Biochemist: The target is Immunity protein 42 from Chromobacterium: MEVINMVFGDPNNFAILIDCLPGWSTDGGYKNGIFHFLMGRVIFPPNSSVATLSGDLYCLLNGALANPACDEDLFSMVASDAFVFMLRSMLPELAGANELIADDFVPTDLYEASTYNLEESGCYVFAIENNGLVRILGADVRMVEKNDFKWEDGVVEVFVEKEDLRCIISGVEGYLSSLN

The starting minibinder is: MSEAEKDLEALYILIVKTQNPKDYEIYKDILEKVAKKYKDSDDDDVKEMYEDIKKELPKLIKKVE

Folding the sequences together gives this model.
């Protein structure tokens, strides 16, 4: 592969940055490298931790970026409220809840768009769709520990056509396949 | 936005937003890949973006001290 793009998508709206580090990968083994989302010029995660790139690809192919649920109410909800709702549905402790979780609580990953590398750094991303347009919401949830924290200040929002997301994910898949 | 501009913009964002200056060697290797890919560009904006990144990258070394 002579010319390999490391950025898939629009870095000023939504894009994935991926680069394999050959010194950290083995023949026939896992390919390791860096993996980031770029959302509205914010980067998740903010540091380059070593990622097992096949794991992040698995999350992309099986998550809400590839298969967004249709939800008109969450699509039109205020961004911070929508993010907190989706975070609470999956991991209520991380949404700043100090109350006991009900015994009958069943977490859902229906909206989960983030990948292993992002979540290991405390960065969570959710996606929902309405009429072929995907709303993508992300935040570094470690910020909840700060005094004066407001979700409005921490939640990033971008909108991407579903077809463009499919192309981005296919591009990432093609990149990893080219590394053999 | 051109492919060169996408790569350079993303790399610029990564370098200036990183909170871990130990990643210098990773970003240096990426910059070298991008420079090789676009070394013959006639686009003044691409050349300027590349030079901006070259100025920012060494600042990470100073933070490691």
């Amino acid at each position: 592969m002579e010319v390999i793009n490391m950025v898939f998508g629009d870095p000023n709206n939504f894009a994935i940055l991926i680069d394999c580090l050959p010194g950290w990968s083995t023949d026939g083994g896992y390919k390791n490298g860096i993996f980031h989302f770029l959302m509205g010029r914010v980067i998740f995660p903010p540091n380059s931790s070593v990622a097992t790139l096949s794991g992040d690809l698995y999350c992309l192919l099986n998550g809400a970026l590839a298969n967004p649920a249709c939800d008109e109410d969450l699509f039109s909800m205020v961004a911070s409220d929508a993010f907190v709702f989706m975070l609470r549905s999956m991991l209520p402790e991380l949404a700043g809840a100090n109350e006991l979780i009900a015994d009958d609580f069943v977490p859902t990953d229906l909206y989960e768009a983030s990948t292993y590398n992002l979540e290991e750094s405390g960065c969570y991303v959710f996606a929902i769709e309405n009429n072929g347009l995907v709303r993508i919401l992300g935040a570094d949830v470690r910020m909840v520990e700060k005094n004066d924290f407001k979700w409005e200040d921490g939640v990033v929002e971008v909108f991407v056509e579903k077809e463009d997301l499919r192309c981005i994910i296919s591009g990432v898949e093609g990149y990893l396949s080219s590394l053999n | 936005m051109s492919e060169a501009e996408k790569d350079l913009e993303a790399l610029y964002i990564l370098i200036v937003k990183t909170q871990n200056p130990k990643d210098y060697e990773i970003y240096k290797d990426i910059l070298e890949k991008v420079a090789k890919k676009y070394k013959d560009s006639d686009d003044d904006d691409v050349k300027e973006m590349y030079e901006d990144i070259k100025k920012e990258l060494p600042k990470l070394i100073k933070k490691v001290e």

Structural biologist: Every structure and binding outcome here is computed rather than measured.

Biochemist: Does K33→H/Y38→S render the binder less effective at binding the target?

Structural biologist: Yes, it is predicted to be less effective. In the binder's second helix, K33 forms a salt bridge with target D19, while Y38 grazes target N5. The variant has no reliable pose. Histidine, shorter and mostly neutral, may lose the bridge, but either substitution could be responsible.

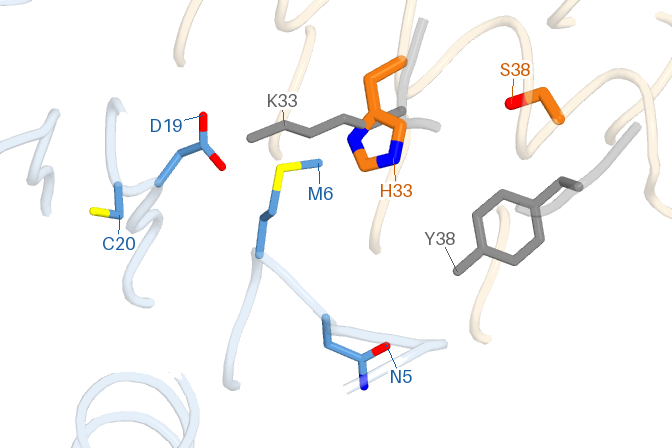
K33→H/Y38→S overlaid on the earlier pose near target N5 and D19, with old side chains gray, new ones orange and target residues blue. Each close-up shows one of several predicted models, with close polar atoms joined by dashes; the description keeps to bonds found in a majority of the models.

Biochemist: What is the expected binding outcome of L14→M?

Structural biologist: Probably improved binding, so this becomes the incumbent. Both side chains, in the first helix, pack against target L17, H36 and I43. Since the partners are unchanged, I can only infer that flexible methionine fits this largely hydrophobic patch better.

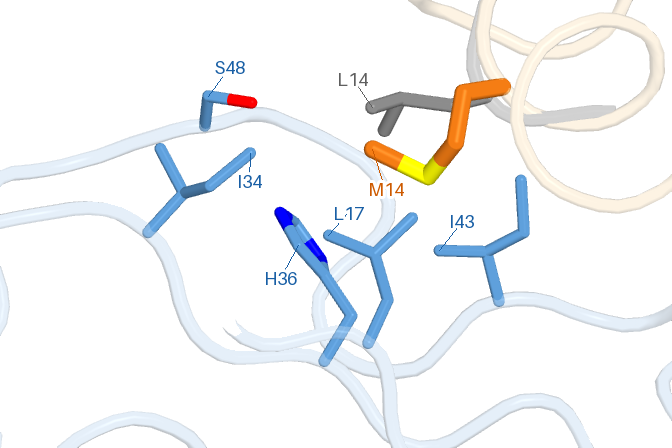
L14→M beside target L17, H36 and I43.

Biochemist: Is the D23→N variant a stronger or weaker binder than the incumbent?

Structural biologist: Much weaker, by prediction. D23, in the second helix, rests against target S48 and hydrogen-bonds to its backbone. Asparagine is similar in size and can also hydrogen-bond, yet no dependable pose emerges. The contacts don't explain so large a drop.

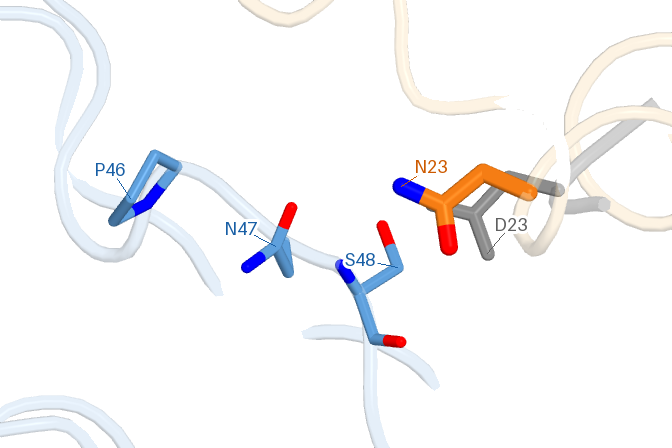
D23→N beside target P46, N47 and S48.

Biochemist: How's binding affected by K37→M?

Structural biologist: Very negatively, in the model. K37, in the second helix, packs against target I4 and hydrogen-bonds to its backbone. Methionine has comparable reach but no amino group to donate that bond, which may be why the pose becomes uncertain.

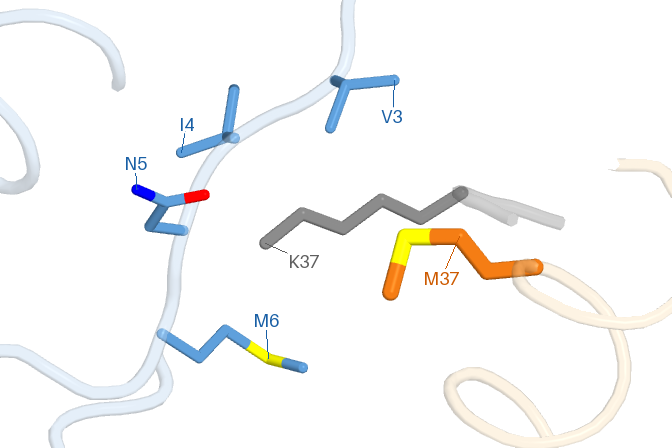
K37→M overlaid on the earlier pose near target V3, I4 and N5.

Biochemist: What would you expect K33→Y to do to binding strength, if anything?

Structural biologist: Probably weaken it greatly. Besides pairing with target D19, the incumbent's lysine hydrogen-bonds to the backbone of target C20. Tyrosine cannot form the salt bridge, and the variant has no trustworthy pose. Together with the histidine variant, that suggests a long, positive side chain belongs here.

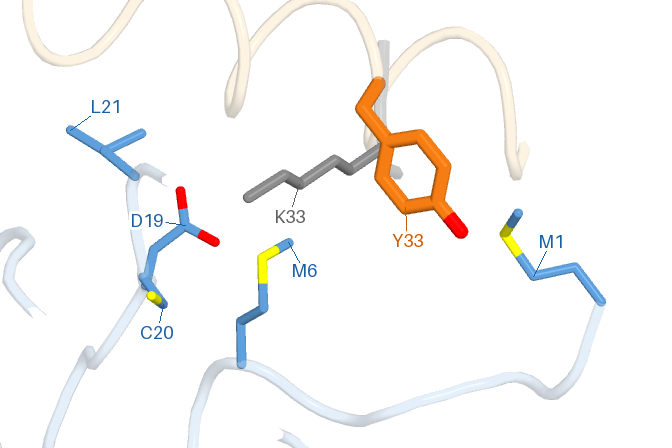
K33→Y overlaid on the earlier pose near target D19 and C20.

Biochemist: Does Q19→M make the binder less effective?

Structural biologist: Yes, according to the prediction. Q19, in the loop between the binder's helices, only brushes target P46 and N47. With methionine, the binder cannot be placed reliably. Such light contacts offer little explanation.

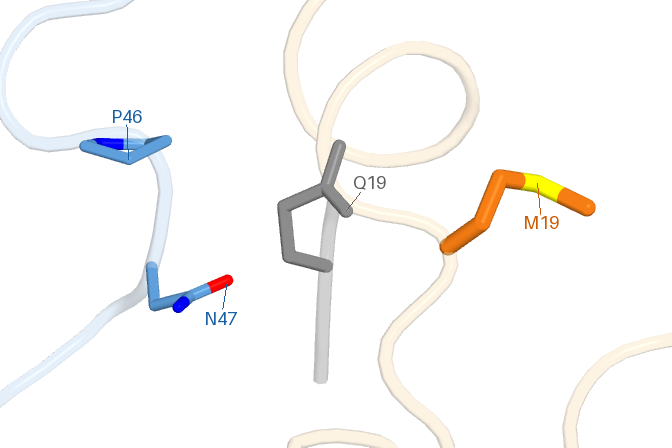
Q19→M overlaid on the earlier pose near target P46 and N47.

Biochemist: What binding outcome do you expect from D7→S/K37→Y?

Structural biologist: Probably greatly diminished binding, with no clear pose. D7, in the first helix, hardly reaches target M6 and V7, whereas K37 bonds to the target's I4 backbone. Losing lysine again is suggestive, but I can't separate the two substitutions.

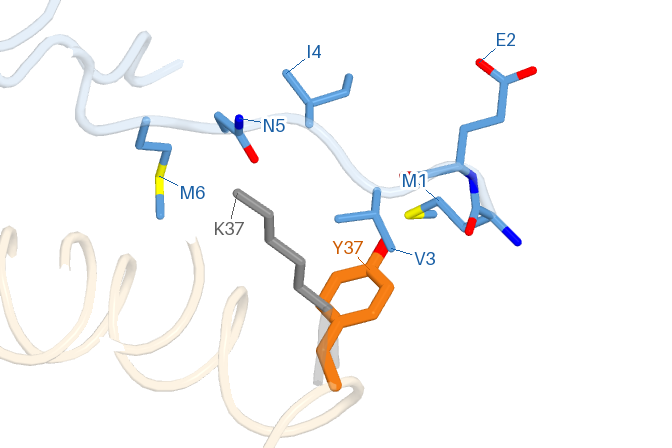
K37→Y overlaid on the earlier pose near target V3, I4 and N5.

Biochemist: Is the D7→E variant stronger or weaker than the incumbent?

Structural biologist: Stronger in the prediction, and it takes over. Where aspartate barely reaches, glutamate packs against target M6 and V7 and hydrogen-bonds to the M6 backbone. The extra methylene plausibly closes the gap. Elsewhere, binder I13 gains packing on target L38, while a few contacts go, including binder E3's bond to target N5.

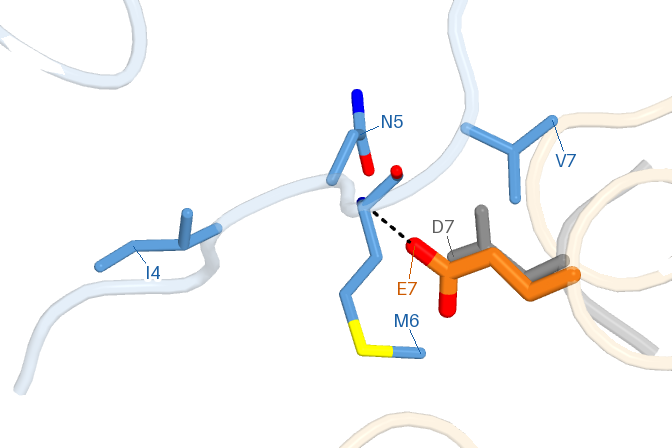
D7→E beside target M6 and V7.

Biochemist: How's binding affected by K17→Q?

Structural biologist: It isn't, really, in the model, so the incumbent stays. K17, in the first helix, lies near the similarly charged target R41. Glutamine removes that repulsion, hydrogen-bonds to the target backbone at R41 and I43, and packs against I43. The chemistry looks better without yielding a clear gain.

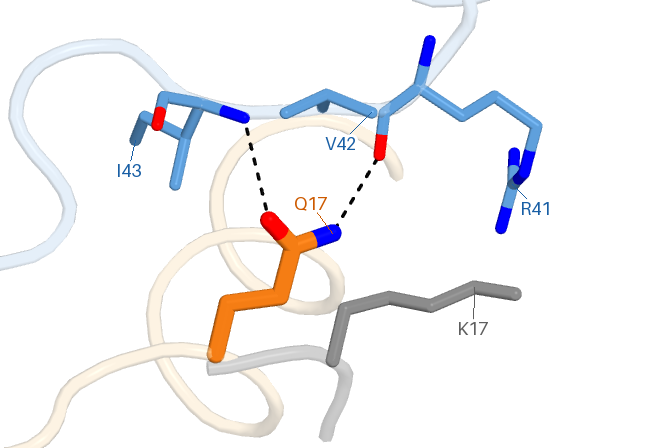
K17→Q beside target R41, V42 and I43.

Biochemist: What would you expect K6→E to do to binding?

Structural biologist: Probably weaken it. Both side chains, in the first helix, pack against target P11. Binder M1 loses its contact with that proline, while binder E3 regains its bond to target N5. Crowding another acid beside the binder's E3, E7 and E9 may be unfavorable, though the contacts don't establish that.

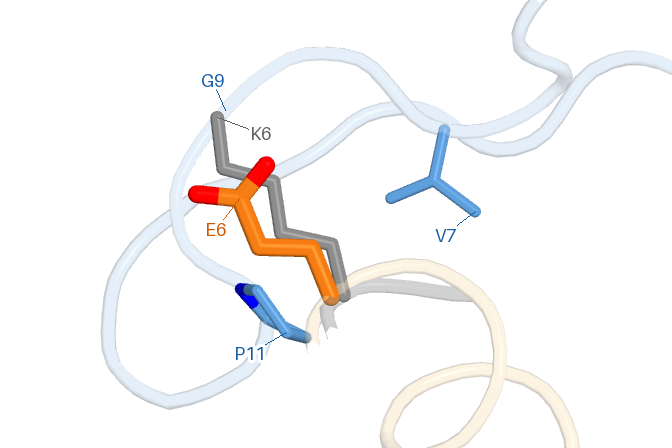
K6→E beside target V7, G9 and P11.

Biochemist: Does K17→Q/D23→Q render the binder less effective?

Structural biologist: No, it is predicted to be more effective, and both substitutions carry forward. Q17 makes the same backbone bonds as before. Q23 keeps aspartate's contacts with target S48 and adds packing on target N47. Because K17→Q alone changes little, Q23 seems to make the difference, at least in this pairing. Asparagine fares badly there, so reach may matter more than removing the charge.

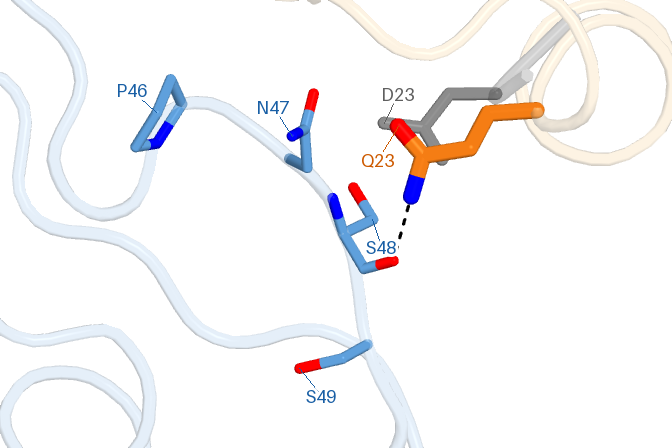
D23→Q beside target P46, N47 and S48.

Biochemist: What is the expected outcome of T18→V/I30→L?

Structural biologist: Probably improved binding, giving a new incumbent. In the binder's loop, V18 gives up threonine's hydrogen bond to target N47 and makes no lasting contact. In the second helix, I30 packs on target M6, while L30 also reaches target D19 and I34. Binder Y27 gains a bond to target H36, and Q23 shifts its backbone bond from target S48 to P46. Leucine's shape may fit better, but neither substitution is tested alone.

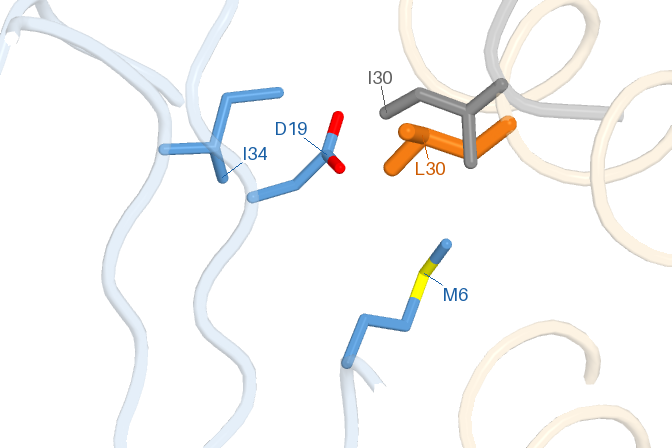
I30→L beside target M6, D19 and I34.

Biochemist: Is the E9→W/Q23→S variant stronger or weaker than the incumbent?

Structural biologist: Predicted to be far weaker. In the first helix, tryptophan keeps the packing on target P11 and adds contacts with target N12 and R41, but sacrifices E9's salt bridge to R41. The shorter S23 bonds to the target backbone at S48 instead of P46, and binder Y27 loses its bond to target H36. Either substitution could be costly.

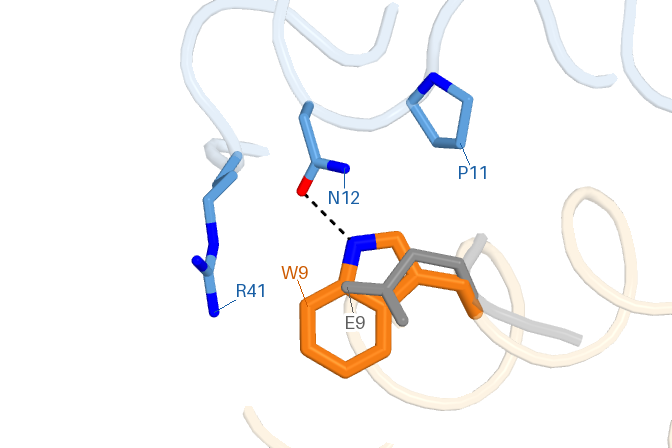
E9→W beside target P11, N12 and R41.

Biochemist: How's binding affected by E3→Q?

Structural biologist: Positively, in the model, and the substitution is kept. E3, early in the first helix, only skims target N5 and V7. Glutamine packs against N5 and hydrogen-bonds to the V7 backbone, although binder V34 loses its packing on target M6. An amide can donate hydrogen bonds as well as accept them, which may suit this exposed backbone.

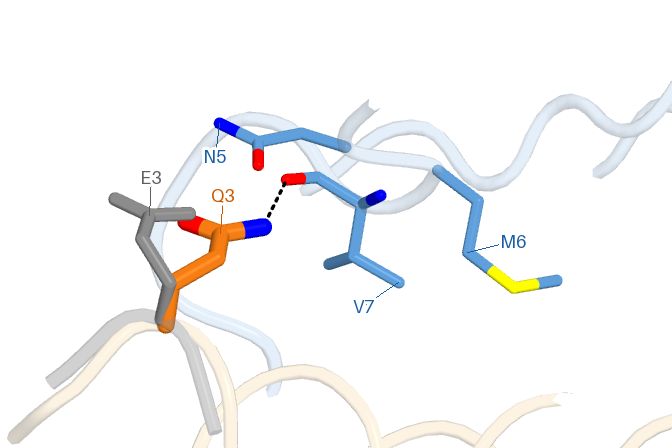
E3→Q beside target N5, M6 and V7.

Biochemist: What would you expect Q19→E to do to binding, if anything?

Structural biologist: Probably weaken it. Glutamate retains the packing on target P46 and adds hydrogen bonds to target N47 and a salt bridge to target R142. However, it sits near the negative target D140, and binder Y27 loses its contacts with target H36 and S48. Those costs may outweigh the new bonds.

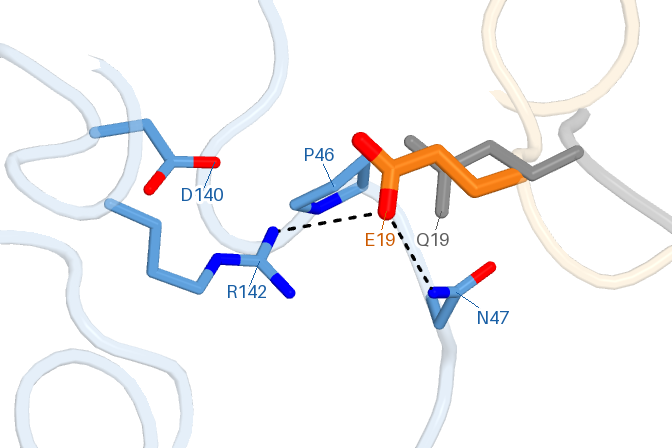
Q19→E beside target P46, N47, D140 and R142.

Biochemist: Which design comes out best overall?

Structural biologist: The one carrying E3→Q/D7→E/L14→M/K17→Q/T18→V/D23→Q/I30→L. It is predicted to bind far better than the starting design, with a confidently modelled interface.

Its sequence is: MSQAEKELEALYIMIVQVQNPKQYEIYKDLLEKVAKKYKDSDDDDVKEMYEDIKKELPKLIKKVE

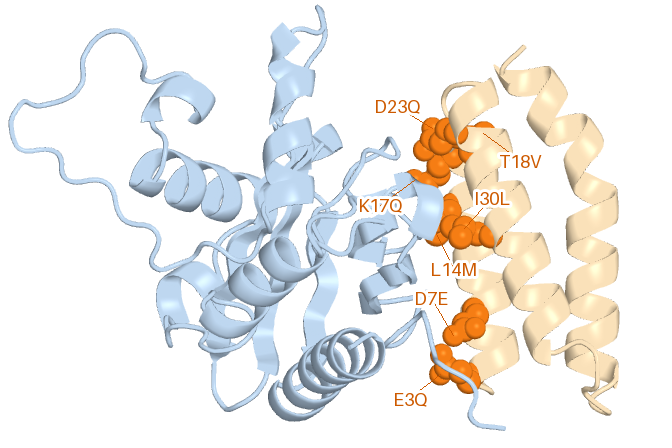
The final complex, with the target pale blue, the binder pale orange and side chains that differ from the start as orange spheres.

Biochemist: What does this target want from a binder?

Structural biologist: The predictions favor polar side chains long enough to reach its backbone: binder Q3, E7 and K37 along target I4 to V7, and binder Q23 at target P46, paired with Q17 at target R41 and I43. They also favor hydrophobic packing, with binder M14 against target L17 and I43. The best design adds binder I13 against target L38 and L30 against target M6 and I34, while its Y27 hydrogen-bonds to target H36.

Keep the salt bridges from binder K33 to target D19 and, less certainly, from binder E9 to target R41. On the binder, avoid replacing lysine at 33 or 37, and avoid glutamate at 6, asparagine at 23, and methionine or glutamate at 19. Added contacts do not always improve predicted binding, so weigh each against nearby charges and what is lost elsewhere.